# Mutating a minibinder against a DNA alkylation repair enzyme

The target is a DNA alkylation repair enzyme from the Terrabacteria group, or possibly one domain of it.

Target sequence: MKKWFIFDDMEKIKKLIVSKSWWDTVDALDELVGHLLLTGRKQATENDSTAYEQVKTLVKEWAQAENFWIRRIAIDCQLSFKNQTDLELLSYTIEKNLLGSSFADEFFITKAIGWALRDLAKTNSAWVIKFIEEHENKMAKLSIREASKHL

Starting binder: SYEEEFDRLMNEYNEEGGEKYPLWVQLAVIVLNKSRKRGIKDMLEALKIVLKGDPNDPKGVVKRLEKFRKKVKKKKARRAIELTIDVIKAFANL

Predicted complex (target, then binder):
């Protein structure tokens, strides 16, 4: 997969987000981005491929987008990854959306952070506990409450 | 049950190596699987249309999905089928 095709694939998803900005539609689209991440990672373990790093870089850019639905997908694209979760990427996407960011008080963002952490806690509660301890002064109360539900 | 049949089709798809299908098929399957709670009977029918369609004829698959969508009563299920069609069009360059 060449760099231009990966960019085109992500742009196709972005256009769908903009044109179909219903919460239930956006929730379905986050898994498409996750599929591209896992596909890129699989290629990297078989060959020295830049596909994963290219998708990861674009997801980091999406975490800082002017459209909060795009930010939400960046935060939630790894739902259900369990032990395959790229923790550096997850931390980055959440940290760019904490207190001080453009959408820090947006319900759909604070909810997405909470859900991503709650889902990860099912398989890696130690990391989630540490993340909350390190960032709770910048986290929305809703995000902490959701993330802590089963801790 | 519809859930059991949906699970069976998904298991067959995954065991056949879903990655062997064109990308537009893989992404359509993802949308439908994510949308099961919006109307499992309707999502199962849409999944059958996608998986039993000709992977070299995305226009035919879209046409059948559009015809089926007109019959779907549940608003959330209809929206999920519309999204599936849009994904197919985008990734099959229709």
């Amino acid at each position: 997969m060449k760099k231009w095709f990966i960019f085109d694939d992500m742009e196709k998803i972005k256009k769908l987000i903009v044109s179909k900005s219903w919460w239930d539609t956006v929730d379905a689209l986050d898994e498409l981005v996750g599929h591209l991440l896992l596909t890129g990672r699989k290629q990297a373990t078989e060959n020295d491929s830049t596909a994963y790093e290219q998708v990861k870089t674009l997801v980091k850019e999406w975490a800082q987008a002017e459209n909060f639905w795009i930010r939400r997908i960046a935060i939630d694209c790894q739902l259900s990854f369990k032990n395959q979760t790229d923790l550096e990427l997850l931390s980055y996407t959440i940290e760019k959306n904490l207190l001080g960011s453009s959408f820090a008080d947006e319900f759909f963002i604070t909810k997405a952070i909470g859900w991503a952490l709650r889902d990860l806690a099912k398989t890696n509660s130690a990391w989630v506990i540490k993340f909350i301890e390190e960032h709770e002064n910048k986290m929305a109360k809703l995000s902490i409450r959701e993330a802590s539900k089963h801790l | 049950s519809y859930e059991e049949e949906f699970d069976r089709l998904m298991n067959e798809y995954n065991e056949e190596g879903g990655e062997k299908y064109p990308l537009w098929v893989q992404l359509a399957v993802i949308v439908l699987n994510k949308s099961r709670k919006r109307g499992i009977k309707d999502m199962l029918e849409a999944l059958k249309i996608v998986l039993k369609g000709d992977p070299n004829d995305p226009k035919g698959v879209v046409k059948r999905l559009e015809k089926f969508r007109k019959k779907v009563k549940k608003k959330k299920a209809r929206r999920a089928i519309e999204l599936t069609i849009d994904v197919i069009k985008a990734f099959a360059n229709l």

All structures and effects on binding described here are computed predictions, not laboratory measurements.

## R64K

R64K is predicted to leave binding essentially unchanged. Neither arginine nor lysine at this helix 4 position makes a lasting contact with the target, and we stay with the starting design.

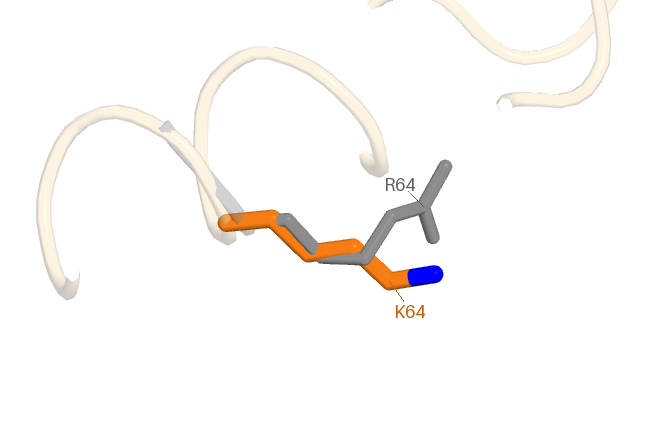
R64K, with the old side chain gray and the new one orange; target residues, otherwise blue, are too distant to appear. Here and below, any dashes link polar atoms that lie close in one sampled model; the text follows the consensus of the predictions, so the two can differ.

## D86T

D86T is computed to be neutral and is not kept. The helix 5 aspartate forms a salt bridge with target K20, whereas threonine only grazes target L16. The binder shifts, making and breaking contacts elsewhere, so this bridge seems dispensable.

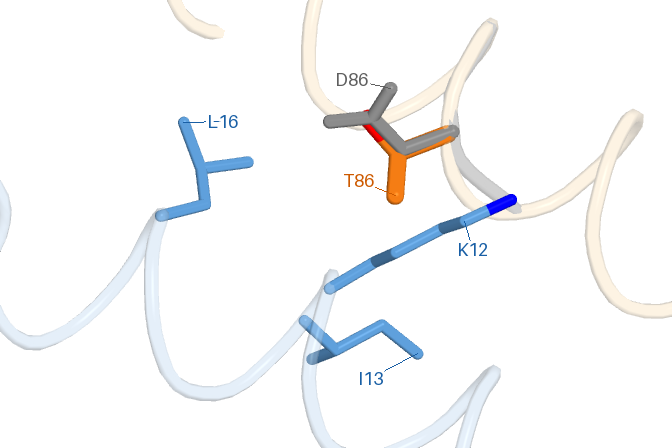
D86T near target K12, I13 and L16, with the old binder superposed on the new pose.

## L27I

The L27I mutation is predicted to diminish binding. From helix 2, leucine lies against target L32 and H35, but isoleucine reaches only L32. Branching closer to the backbone probably fits this surface less well.

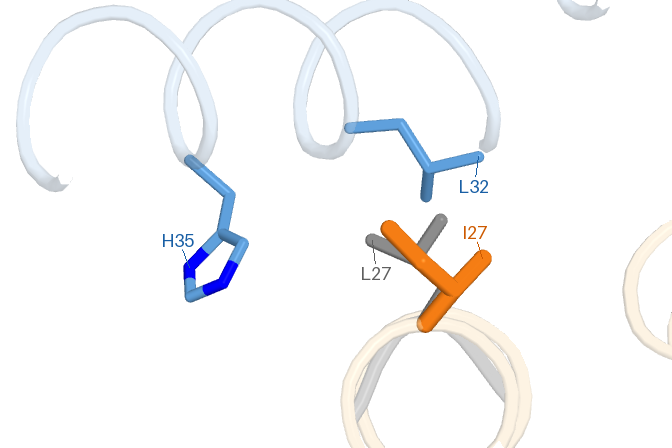
L27I beside target L32 and H35.

## S35K

S35K is predicted to boost binding and gives the best design so far. The helix 2 serine has no stable partner, while lysine hydrogen-bonds to the backbone of target D24 and pairs with target D27. Length and positive charge appear to suit this acidic patch, even though binder K34 and R38 give up some polar contacts.

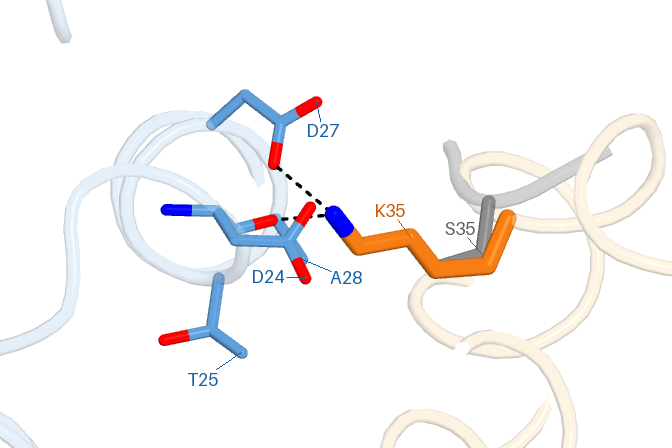
S35K with target D24, T25, D27 and A28.

## G18V/K35N

Against the S35K design, G18V/K35N is computed to be unfavorable. Asparagine merely brushes target A28, losing lysine's bonds to target D24 and D27. That is the likelier cause, since binder loop position 18 stays out of the interface, but replacing a loop glycine could carry its own cost.

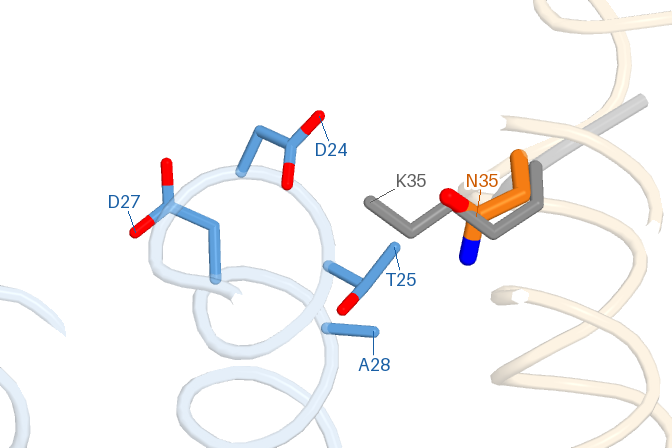
K35N with target D24, T25, D27 and A28.

## I30V/R79Q

Predicted binding holds steady with I30V/R79Q, and neither mutation is kept. On helix 2, valine covers target E31, L32 and H35 as isoleucine does. On helix 5, arginine only skims target D24 and glutamine is similarly peripheral, so there seems little to lose.

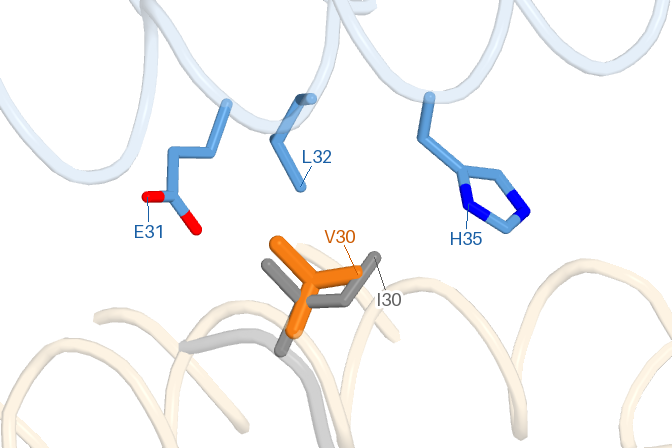
I30V against target E31, L32 and H35.

## K35Y/V87Y

K35Y/V87Y is computed to be strongly unfavorable. The binder can no longer be placed reliably, leaving no new contacts to interpret. One tyrosine removes the charge that pairs with target D27; the other may crowd target L16 and L32, which the helix 5 valine lightly touches. Either could be responsible.

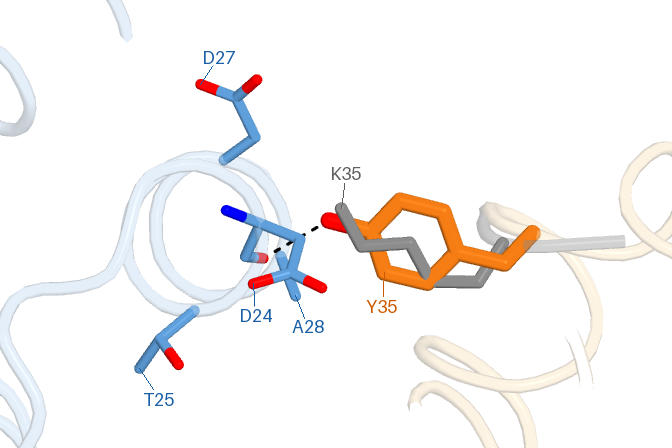
K35Y with target D24, T25, D27 and A28.

## E19Y/A90D

Together, E19Y/A90D are predicted to diminish binding sharply, and the variant has no dependable binding mode. Binder loop residue E19 ordinarily pairs with target K42, while A90 on helix 5 rests against target K12 and makes a backbone hydrogen bond to it. Losing the ion pair, forcing a carboxylate into alanine's place, or both may be to blame.

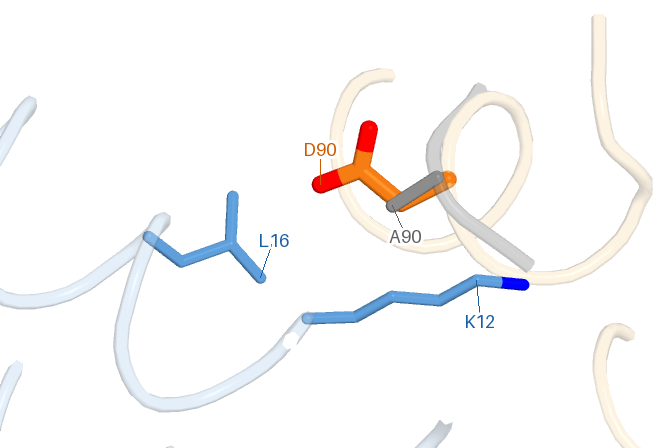
A90D near target K12 and L16.

## K35L/L83G

The K35L/L83G variant is computed to be highly unfavorable. Leucine touches target D24 but lacks lysine's polar bonds, and glycine gives up most of the packing against target T25 while possibly loosening helix 5. The binder shifts, and its Q26 and L27 lose hold of target H35. The two mutations' contributions cannot be separated.

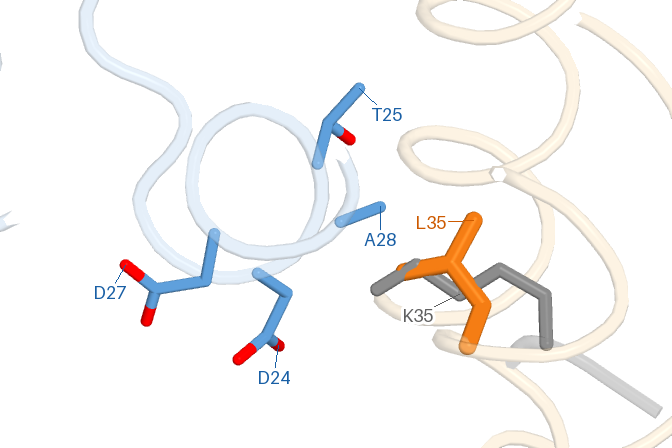
K35L with target D24, T25, D27 and A28.

## F91D

F91D alone is predicted to diminish binding severely. The helix 5 phenylalanine lies across target D9, K12 and I13; with aspartate, no trustworthy arrangement emerges. The site probably needs nonpolar bulk, and target D9 may repel the added charge.

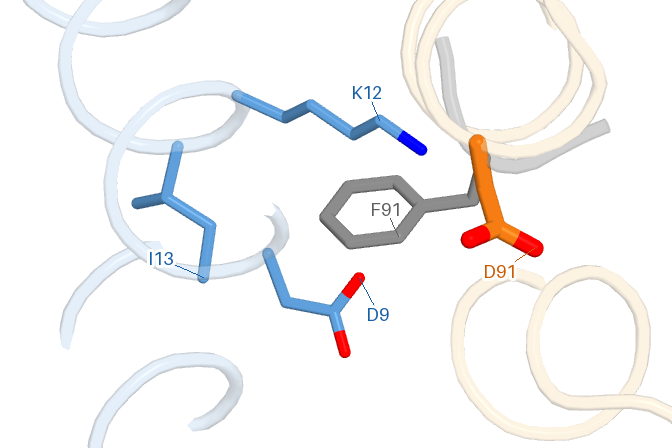
F91D superposed on the earlier design's pose, with target D9, K12 and I13.

## K34Y

K34Y is computed to be unfavorable. Tyrosine on helix 2 still packs against target D27 and A28, but touches target E31 without lysine's salt bridge. Binder K35 also switches its ion pair from target D27 to D24. Packing apparently cannot replace charge here.

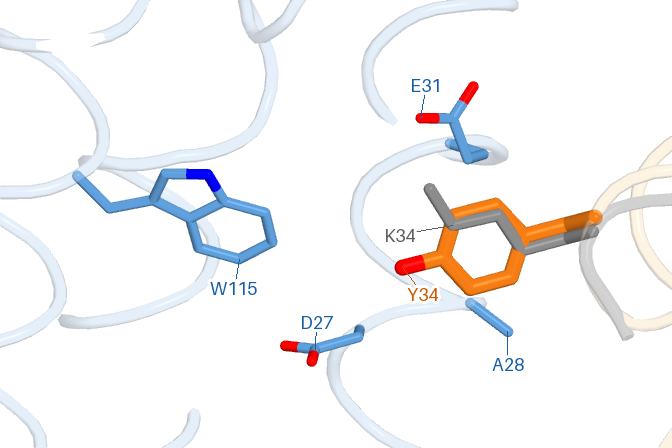
K34Y among target D27, A28, E31 and W115.

## F91I

F91I is predicted to boost binding, so it joins S35K in the best design so far. Isoleucine meets target D9, K12 and I13 just as phenylalanine does. Binder L23 gains packing against target D9, while binder A90 loses its backbone hydrogen bond to target K12. These small exchanges do not clearly explain the gain.

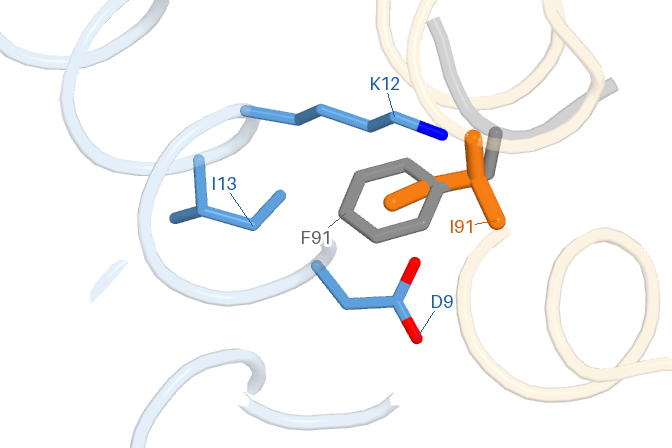
F91I against target D9, K12 and I13.

## L23P

On that new background, L23P is computed to be very unfavorable. Leucine contacts target F5, D9 and L36, whereas proline contacts target W4 and F5. Besides having less reach, proline may distort this early part of helix 2.

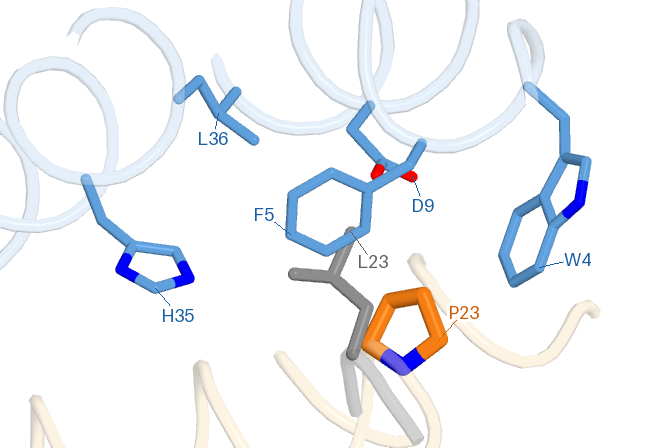
L23P with target W4, F5, D9, H35 and L36.

## L27F/K76Y

The pair L27F/K76Y is computed to be favorable, and both mutations are carried forward. Phenylalanine keeps leucine's contacts with target L32 and H35 and extends to target I13 and L36. On helix 5, tyrosine grazes target D24 where lysine has no lasting partner. Target D24 also trades a salt bridge with binder R79 for one with binder K35. Fuller hydrophobic packing is a plausible explanation, although neither mutation is tested alone.

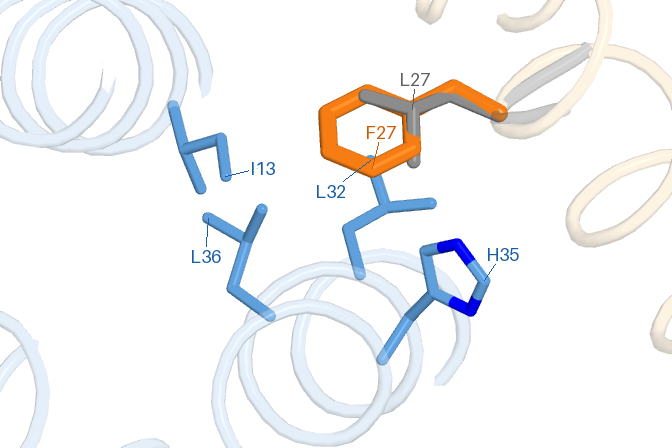
L27F with target I13, L32, H35 and L36.

## K34R/I91F

K34R/I91F is predicted to boost binding and becomes the best design so far. Arginine retains the salt bridge to target E31, adds one to target D30 and hydrogen-bonds to the backbone of target D27, as its broad guanidinium group allows. The restored phenylalanine covers target D9, K12 and I13, where isoleucine by now packs only against K12. Since isoleucine is preferred in the earlier background, either arginine drives this gain or the preference at position 91 depends on its surroundings.

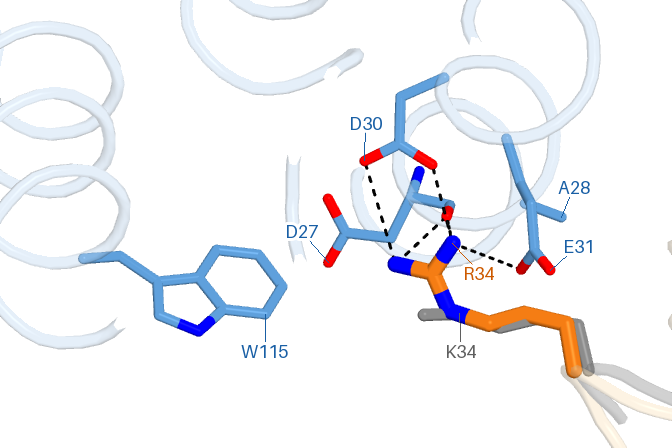
K34R among target D27, A28, D30, E31 and W115.

## L23N

L23N is predicted to diminish binding. Leucine now only skims target D9 and H35, and asparagine skims D9 alone, so the contacts explain little. Asparagine's weaker helix propensity may contribute.

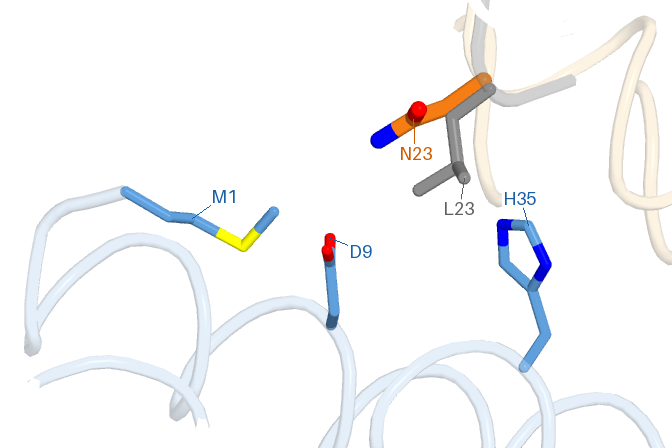
L23N near target M1, D9 and H35.

## R38E/F91L

R38E/F91L is computed to be markedly unfavorable. Reversing the charge on helix 2 removes a salt bridge to target D24, and binder K35 loses its own bridge to that residue. Leucine keeps target D9 and K12 but misses I13. Repulsion from the acidic patch is a reasonable suspect, though the reduced packing may also matter.

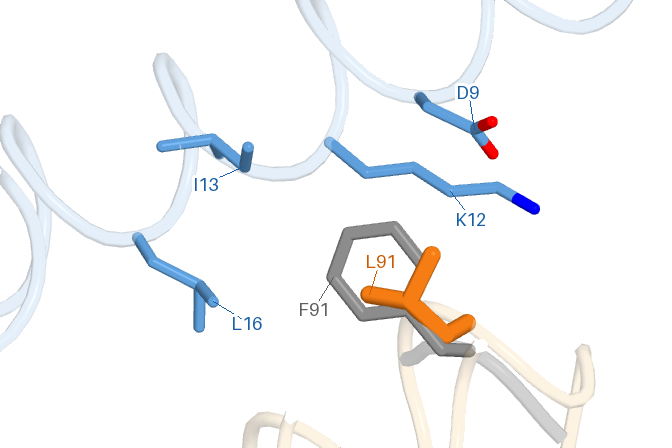
F91L with target D9, K12, I13 and L16.

## F27I/A90K

The F27I/A90K variant is predicted to diminish binding greatly. Isoleucine holds target L32 but loses H35 and L36, echoing L27I. Lysine preserves the backbone hydrogen bond to target K12 and packs against target K12 and L16, while binder N93 loses its bond to K12. Both mutations may contribute.

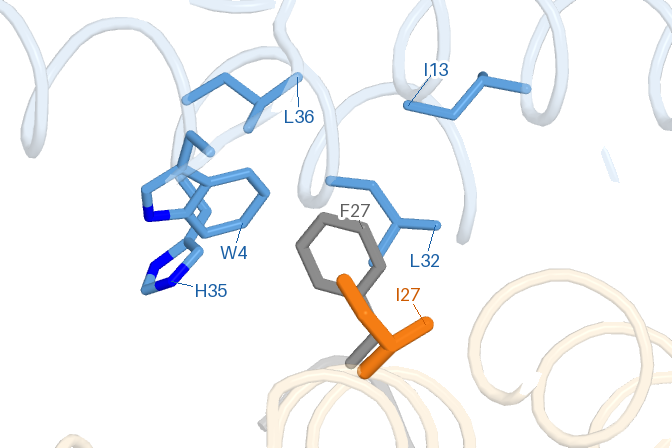
F27I with target W4, I13, L32, H35 and L36.

## The resulting design: L27F/K34R/S35K/K76Y

The best design overall is the one reached with K34R/I91F, which returns position 91 to its starting residue. It is predicted to bind far better than the starting design, with a confidently modelled interface.

Final sequence: SYEEEFDRLMNEYNEEGGEKYPLWVQFAVIVLNRKRKRGIKDMLEALKIVLKGDPNDPKGVVKRLEKFRKKVKKKYARRAIELTIDVIKAFANL

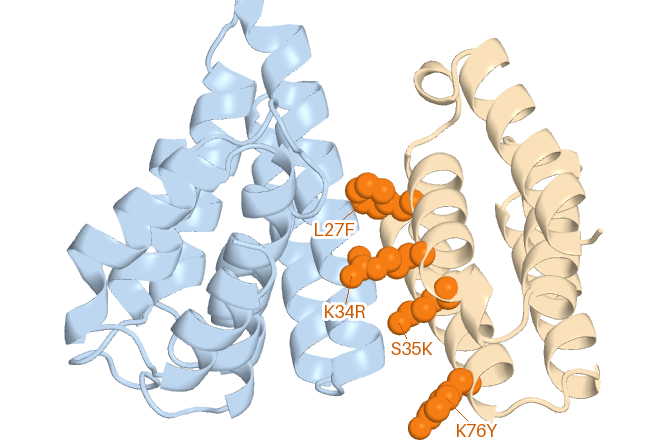
The final complex, with the target pale blue, the binder pale orange and the side chains changed by L27F/K34R/S35K/K76Y as orange spheres.

## What this target wants from a binder

The predictions favor long, positively charged side chains at binder positions 34, 35 and 38 on helix 2, facing target D24, D27, D30 and E31. Every variant that puts a neutral or acidic residue in place of one of these charges fares worse, although most also carry a second mutation.

They also favor generous nonpolar packing alongside that patch. Binder F27 and I30 cover the target surface around L32 and H35, with valine apparently tolerated at 30. On helix 5, binder L83 and V87 meet target T25, L29 and L32, Y76 lies against target W22, and phenylalanine or isoleucine suits position 91 near target K12 and I13.

The modelled outcomes argue against isoleucine at binder position 27, aspartate at 91, and proline or asparagine at 23. Glycine at 83, tyrosine at 19 or 87, and charged residues at 90 also look risky, though that evidence comes only from paired mutations.